# Tuning a nanobody interface against YczG

YczG is a bacterial helix-turn-helix transcriptional regulator. The site in question brings together helices near the two ends of its chain, along with adjoining loop residues. All structures and outcomes here are computer predictions that have not been tested at the bench.

Target sequence: MTTMRELPHPATEDIRLPEVMHALSDEVRLELVRRLADGVEGNCTLLSGDIEIHKSTLSHHYRVLREAGVTRTRVDGRDRHIRLNREALDGRFPGLLDSVLHALHA

Starting nanobody: EVQLVESGGRLVRTGGSLRLSCAASGSTSSIGYMGWFRQAPGKEREVVALILVIGGITWHADFVKGRFTISRDNAKNTVYLQMNSLKPEDTAVYYCAAHDKYEHKDYWGQGTQVTVSS

Backbone model:
Amino acid sequence: MTTMRELPHPATEDIRLPEVMHALSDEVRLELVRRLADGVEGNCTLLSGDIEIHKSTLSHHYRVLREAGVTRTRVDGRDRHIRLNREALDGRFPGLLDSVLHALHA
Amino acid sequence: EVQLVESGGRLVRTGGSLRLSCAASGSTSSIGYMGWFRQAPGKEREVVALILVIGGITWHADFVKGRFTISRDNAKNTVYLQMNSLKPEDTAVYYCAAHDKYEHKDYWGQGTQVTVSS
């Protein structure tokens, strides 16, 4: 039986607004956030397989989002499953995620 | 390498309006987001509003929501803070900040005083 684990991310109380804003200051990371909000949840290949950038650059973007607390990553064997950290972000910065998603769908 | 110059702070009456400006110069292509912070005497500096350069996405603190609006002129690398329905508790020095997305470093202006009288 494969043991599932989460990659390191800040605890809710340690999520800081400047780090979140830094994480959102990139076109690729904003597109990843948009896809996650549209319910494209799953492994990294499904989320970003058609984005034409180098895999090491994609890994960097995933890490920046995770370390800022924007996303959470769960590892299940060789698969990495990514989701938005909605409850933490909504709790810490009410309205922020909604504003981002509204702008991205407008 | 980024220089920020605030302007527009002055004395206004309760209920009045004021518009702050912050012009960025220097290595401005590396700015990821800009914003306004404020500090009243004896209090810690607090974030008022932020704006992402990409997409123009904004966020406002709850204590100013509906009264203040941040905006940006992309062509001039200038951000504005439109302040309506001003209250005495809005009295503070207002600082502009810009975040360099490559160096992960913040730049600050010198501040502009806003005073709201009864």

Numbering is sequential along each chain, with no antibody scheme. The site lies within target stretches L17 to L30 and F93 to L104. Each step makes swaps in the best design so far and is judged against it.

## Step 1: G32→R and Y33→A

In the binder's CDR1, G32 grazes target S25 and Y33 rests against target M21. The predicted effect is negative, so the starting design stays. The variant cannot be placed reliably on the target. Losing the ring, crowding position 32, or both could be responsible.

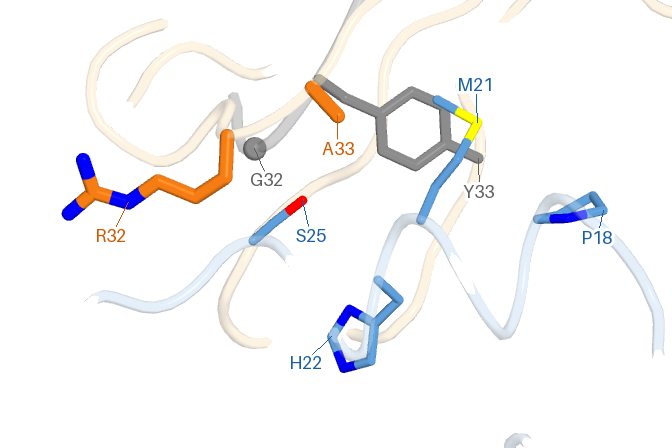
G32→R and Y33→A, with old side chains in gray, new ones in orange, and target P18, M21, H22 and S25 in blue. In every panel, a dashed line is a polar contact in that particular model; the text goes by what most predictions agree on, which may be fewer bonds.

## Step 2: H104→N and D106→L

In CDR3, H104 hydrogen-bonds to target E19 and leans on target H22, while D106 has no lasting contact. The pair gives a predicted gain and is carried forward. N104 keeps the H22 contact but loses the hydrogen bond, and L106 finds no steady partner, so the contacts don't explain the gain.

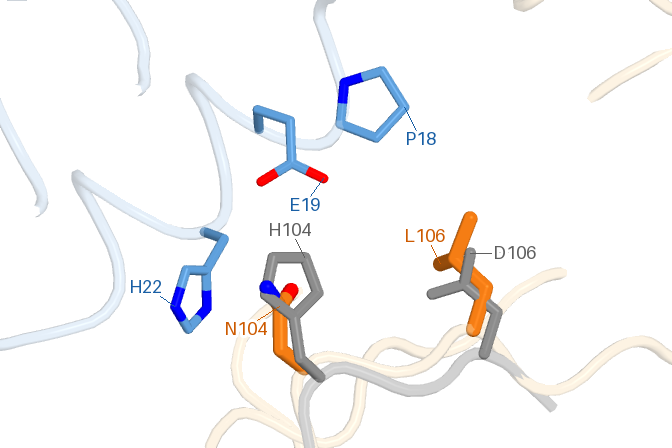
H104→N and D106→L near target P18, E19 and H22.

## Step 3: Y33→K, I54→L and T58→V

Binder Y33 sits on target M21. In CDR2, I54 meets target D26, E27 and L30, and T58 brushes target S99. The result is a large predicted loss, with no dependable binding orientation. A charge beside the greasy methionine is a plausible cause, though the swaps cannot be separated.

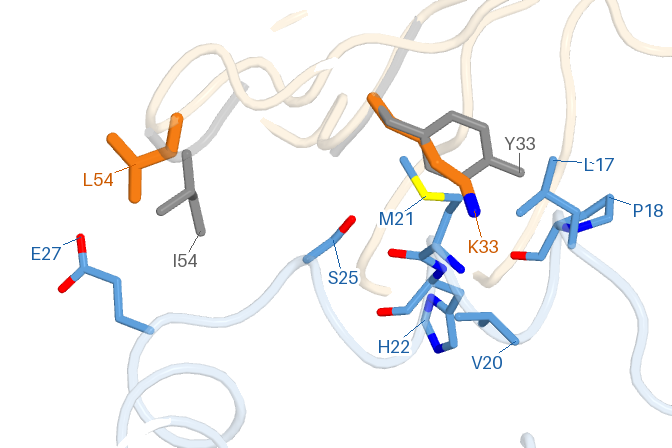
I54→L and Y33→K overlaid on the earlier design's pose, near target M21, H22, S25 and E27.

## Step 4: Y33→K and L52→F

Binder Y33 and L52 share target M21, and L52, in CDR2, also reaches target L24 and S25. This variant is expected to be a much weaker binder. Its placement is uncertain, but lysine may suit the nonpolar patch poorly, and phenylalanine may overfill leucine's space.

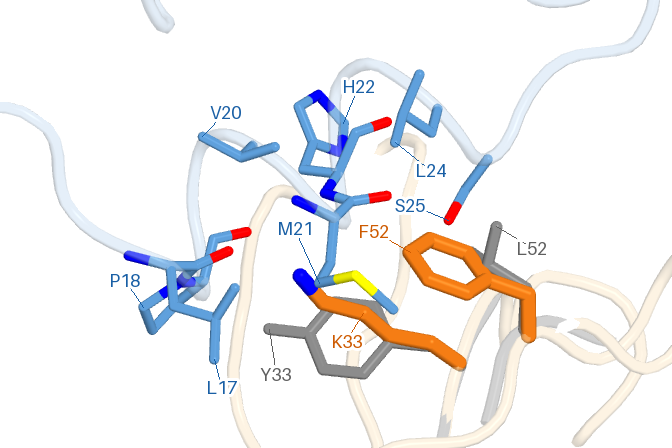
L52→F and Y33→K superimposed on the earlier design's pose, around target M21, L24 and S25.

## Step 5: G32→H

Binder G32 makes only glancing contact with target S25. This single swap is predicted to be very damaging, and no trustworthy complex emerges. The position probably has little room for a side chain, or needs a backbone shape that glycine adopts easily.

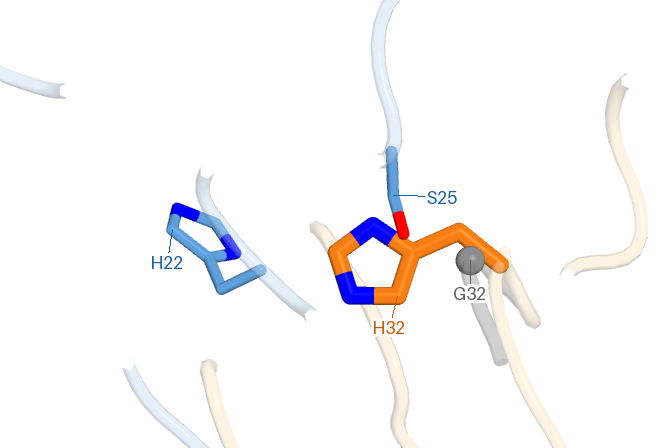
G32→H beside target H22 and S25.

## Step 6: Y33→P and L50→S

Binder Y33 contacts target M21, while L50 in CDR2 covers target L17 and M21. The predicted effect is strongly negative, and the binding geometry is unresolved. Both swaps remove nonpolar surface that faced M21, and proline may also distort the backbone.

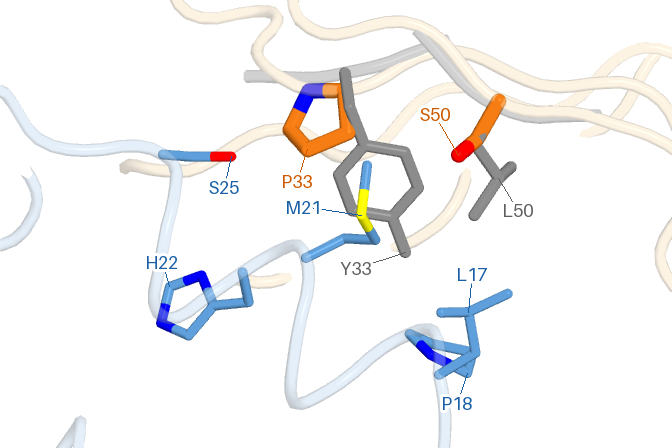
Y33→P and L50→S laid onto the earlier design's pose, near target L17, P18 and M21.

## Step 7: L50→E and L52→F

Together, these binder leucines touch target L17, M21, L24 and S25. Replacing them brings a large predicted loss and leaves no credible docking arrangement. Burying glutamate against leucine and methionine would likely be costly, and the bulkier F52 may add to the problem.

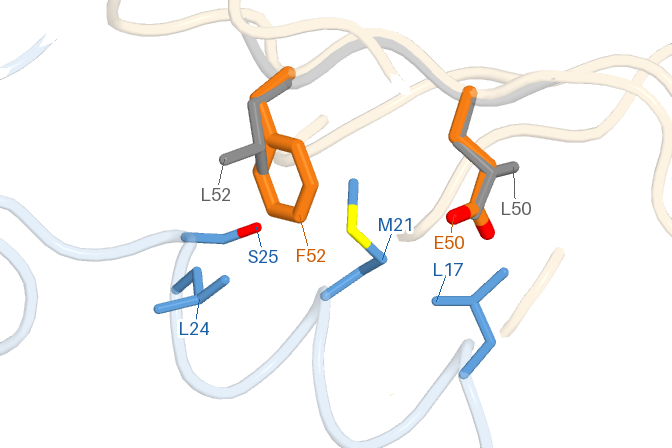
L50→E and L52→F overlaid on the earlier design's pose, with target L17, M21, L24 and S25.

## Step 8: Y33→F and L52→I

Binder Y33 lies against target M21, and binder L52 against target M21, L24 and S25. The pair is predicted to be advantageous and joins the best design so far. F33 now contacts target P18, M21 and H22, while I52 keeps leucine's partners. Binder I57 gains target L30 and eases off S99. Dropping the hydroxyl may let the ring settle better, but neither swap is isolated here.

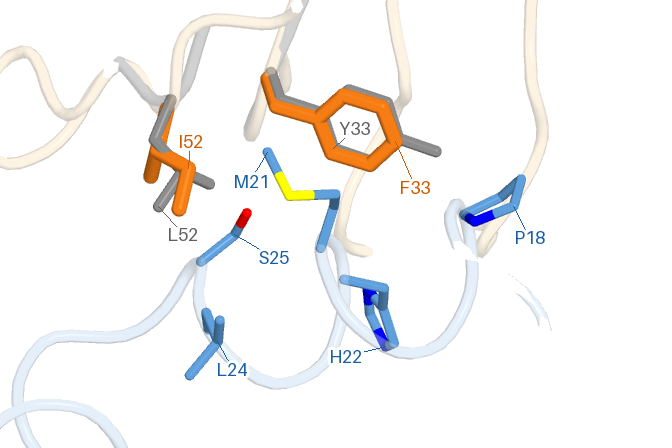
Y33→F and L52→I among target P18, M21, H22, L24 and S25.

## Step 9: L50→F and N104→F

Binder L50 covers target L17 and M21, and binder N104 touches target H22. A much weaker binder is expected. F50 adds target L96 and F104 adds target E19, yet binder F33 loses H22 and binder W59 loses L17. The new rings may win their contacts by displacing their neighbours.

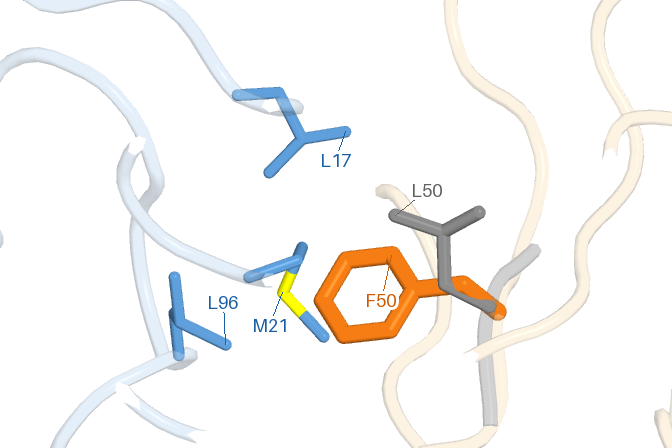
L50→F with target L17, M21 and L96.

## Step 10: N104→H

Binder N104 rests on target H22. Returning to histidine is predicted to be tolerated, with essentially no change, so asparagine stays. H104 keeps H22 and restores the hydrogen bond to target E19. That bond may be worth little because water competes for it.

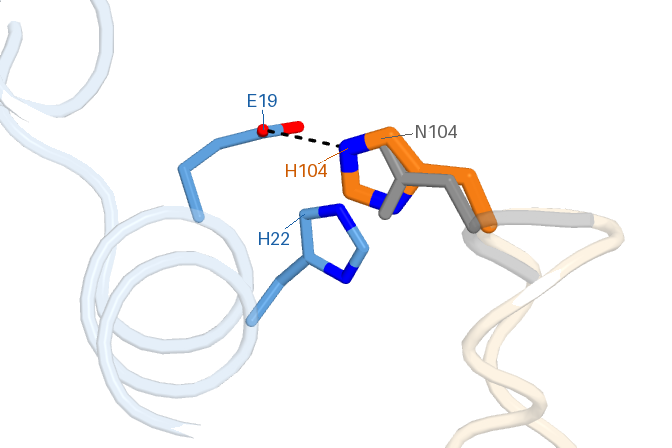
N104→H next to target E19 and H22.

## Step 11: G32→S and N104→P

The backbone of binder G32 now hydrogen-bonds to target S25, and binder N104 contacts target H22. The swaps produce a large predicted loss. S32 only skims H22 and S25, and P104 has no stable contact. Binder I54 also loses target L30, and binder W59 loses target L17, suggesting that altered loop shape shifts the wider interface.

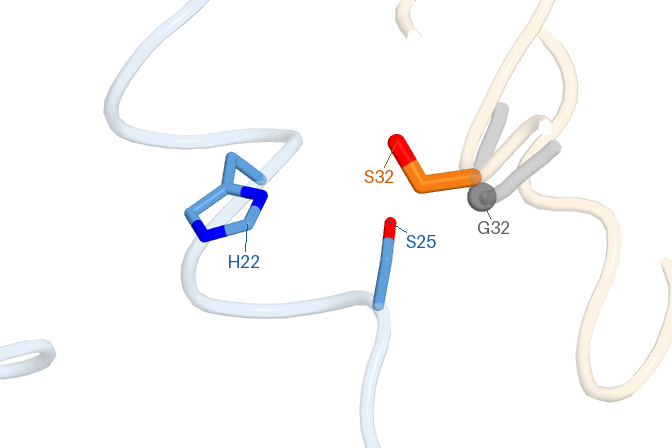
G32→S alongside target H22 and S25.

## Step 12: G55→L

G55 in CDR2 has no consistent contact with the target. The predicted effect is positive, and leucine is kept. L55 lightly touches target A103 and L104, while binder I54 picks up target S25. The likely benefit is a greasy side chain extending toward a nonpolar patch that glycine cannot reach.

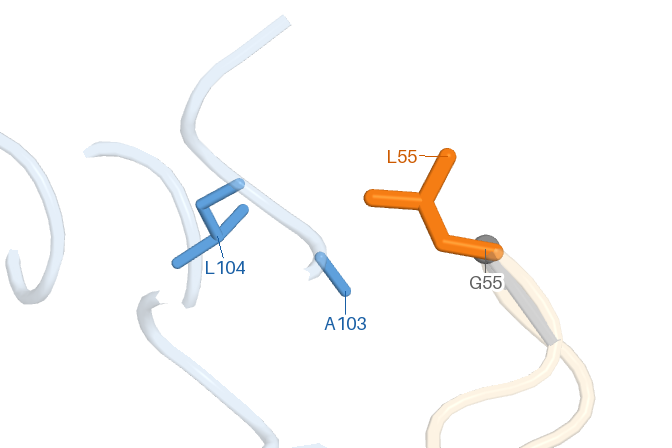
G55→L near target A103 and L104.

## Step 13: I57→W, H99→L and K101→R

I57 in CDR2 currently contacts target L30, S99, V100 and A103. In CDR3, H99 leans on target H22, and K101 grazes target H22 and S25. The combination is predicted to be highly damaging, with no reliable model of the complex. Tryptophan may be too large for its slot, although the other swaps could contribute.

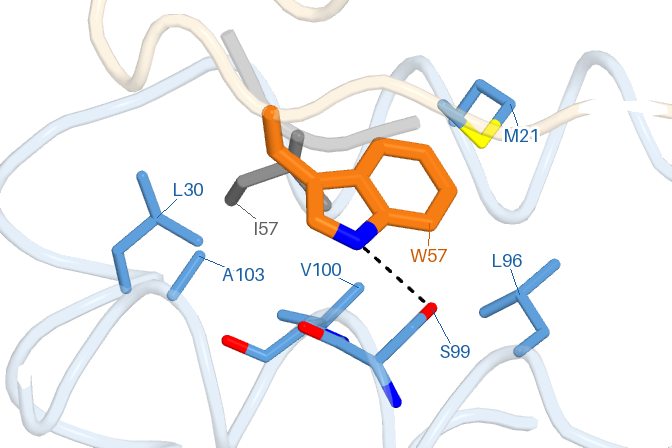
I57→W amid target L30, S99, V100 and A103.

## Step 14: I52→L, N104→H and L106→D

All three swaps restore starting residues. Binder I52 touches target M21, L24 and S25, N104 touches target H22, and L106 now reaches target P18. The variant is expected to be a stronger binder and becomes the best design so far.

L52 keeps the same partners, H104 regains its bond to target E19, and D106 loses contact. Binder L55 now nestles against target L30, V100 and L104, while binder I54 gives up S25 and binder I57 gives up L30 and A103. Better seating of L55 may explain the gain, but no single swap can take credit.

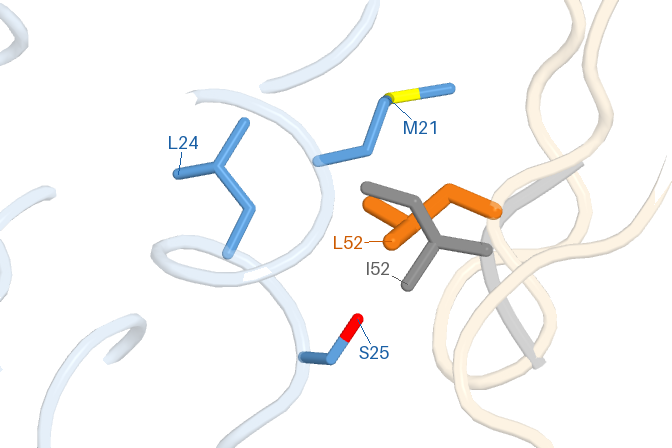
I52→L against target M21, L24 and S25.

## Step 15: F33→M and L50→Y

Binder F33 spans target P18, M21 and H22, and binder L50 covers target L17 and M21. The predicted loss is large, and the nanobody's position becomes uncertain. Flexible methionine may be a poor substitute for a flat ring, and tyrosine may crowd position 50.

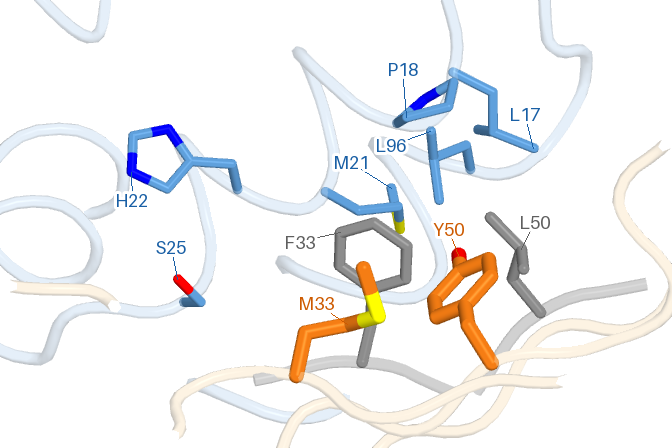
F33→M and L50→Y around target L17, P18, M21 and H22.

## Step 16: I51→M and L52→N

In CDR2, I51 just brushes target M21, while L52 fits against target M21, L24 and S25. The predicted effect is negative. M51 makes no lasting contact, and N52 trades leucine's packing for a hydrogen bond to the L24 backbone. Among other shifts, binder H104 loses its bond to target E19. The new polar bond probably does not repay the lost nonpolar contact.

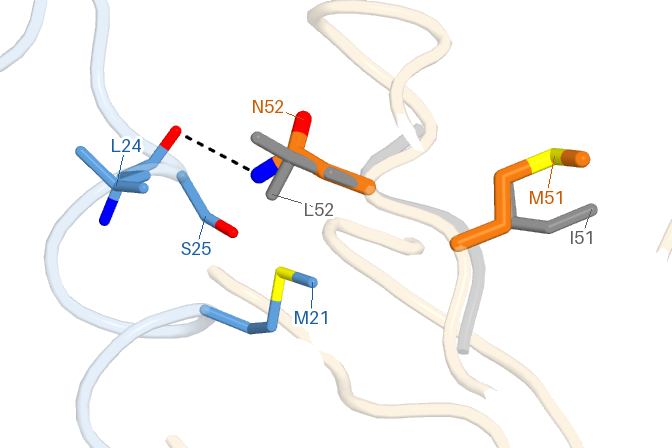
I51→M and L52→N near target M21, L24 and S25.

## Step 17: W59→F, H99→Q and K101→T

W59 in CDR2 lies on target L17, F93 and L96. Binder H99 hydrogen-bonds to target H22, and K101 contacts target S25. The set is predicted to be tolerated, without a gain, and is not kept. F59 and Q99 reproduce their predecessors' interactions, which likely explains the tie. T101 only skims target H22, S25 and R29, and binder F33 loses H22.

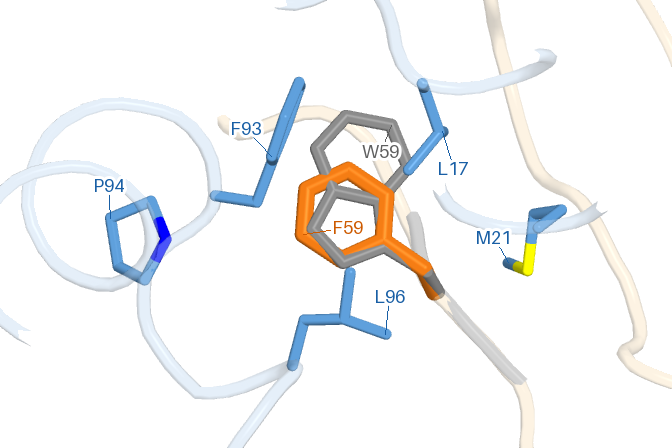
W59→F with target L17, M21, F93, P94 and L96.

## Step 18: L50→I and L55→Q

Binder L50 meets target L17 and M21, and binder L55 sits among target L30, V100, A103 and L104. This pair is predicted to be severely damaging. I50 retains its partners, but Q55 merely grazes target E27, A103 and L104. Nearby contacts rearrange, including a new hydrogen bond from binder W59 to the target P94 backbone. Lost hydrophobic packing at 55 is a likely cause, though isoleucine's branching may matter too.

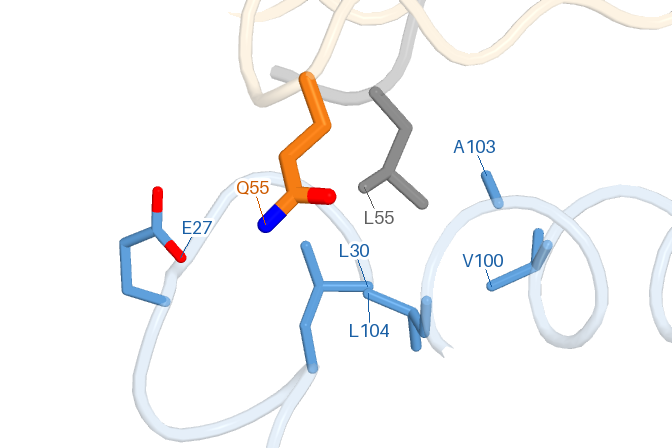
L55→Q among target E27, L30, V100, A103 and L104.

## Step 19: S30→N and F33→Y

In CDR1, S30 has no steady partner, and F33 touches target P18, M21 and H22. The predicted effect is neutral, so neither swap is kept. N30 stays off the target, and Y33 holds P18 and M21 but not H22. Either ring appears workable in this setting.

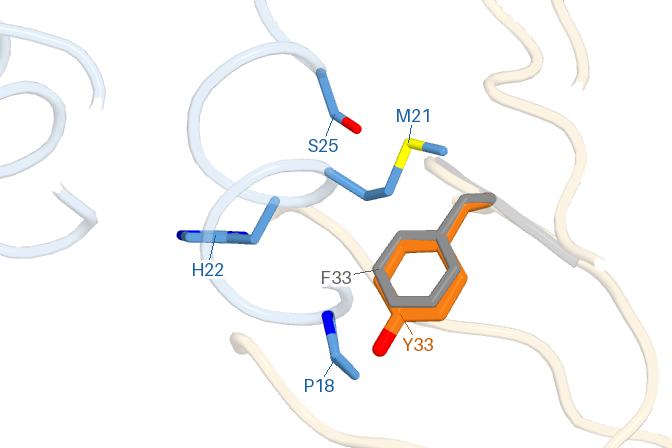
F33→Y beside target P18, M21, H22 and S25.

## The final design

The best design overall comes from step 14: EVQLVESGGRLVRTGGSLRLSCAASGSTSSIGFMGWFRQAPGKEREVVALILVILGITWHADFVKGRFTISRDNAKNTVYLQMNSLKPEDTAVYYCAAHDKYEHKDYWGQGTQVTVSS

It differs from the start only by Y33→F and G55→L, since the other accepted swaps are later reversed. It is expected to be a much stronger binder than the start, and its interface is modelled with confidence.

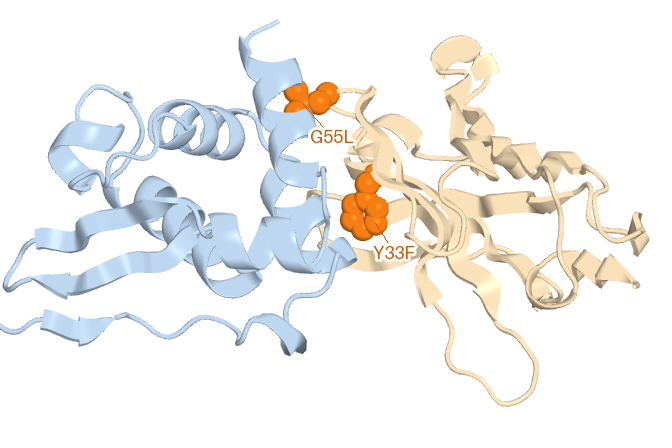
The whole final complex, with the target in pale blue, the binder in pale orange, and side chains that differ from the start as orange spheres.

## What YczG wants from a binder

The predictions favor a closely fitted hydrophobic face, built mostly from CDR2. Around target M21, that means an aromatic ring at binder position 33, leucine at 50, and leucine or isoleucine at 52. Binder L55 covers target L30, V100, A103 and L104, flanked by isoleucines at 54 and 57. An aromatic residue at binder 59 covers target L17, F93 and L96.

The polar CDR3 edge, facing target E19 and H22, looks more forgiving. Histidine or glutamine serves at binder 99, and histidine or asparagine at 104.

The predictions also favor keeping glycine at binder 32. They argue against variants with polar or charged residues at 50, 52 or 55, aromatic bulk at 50, 52 or 57, or no aromatic ring at 33, although that evidence comes from combined swaps. An extra hydrogen bond does not appear to be worth giving up nonpolar fit.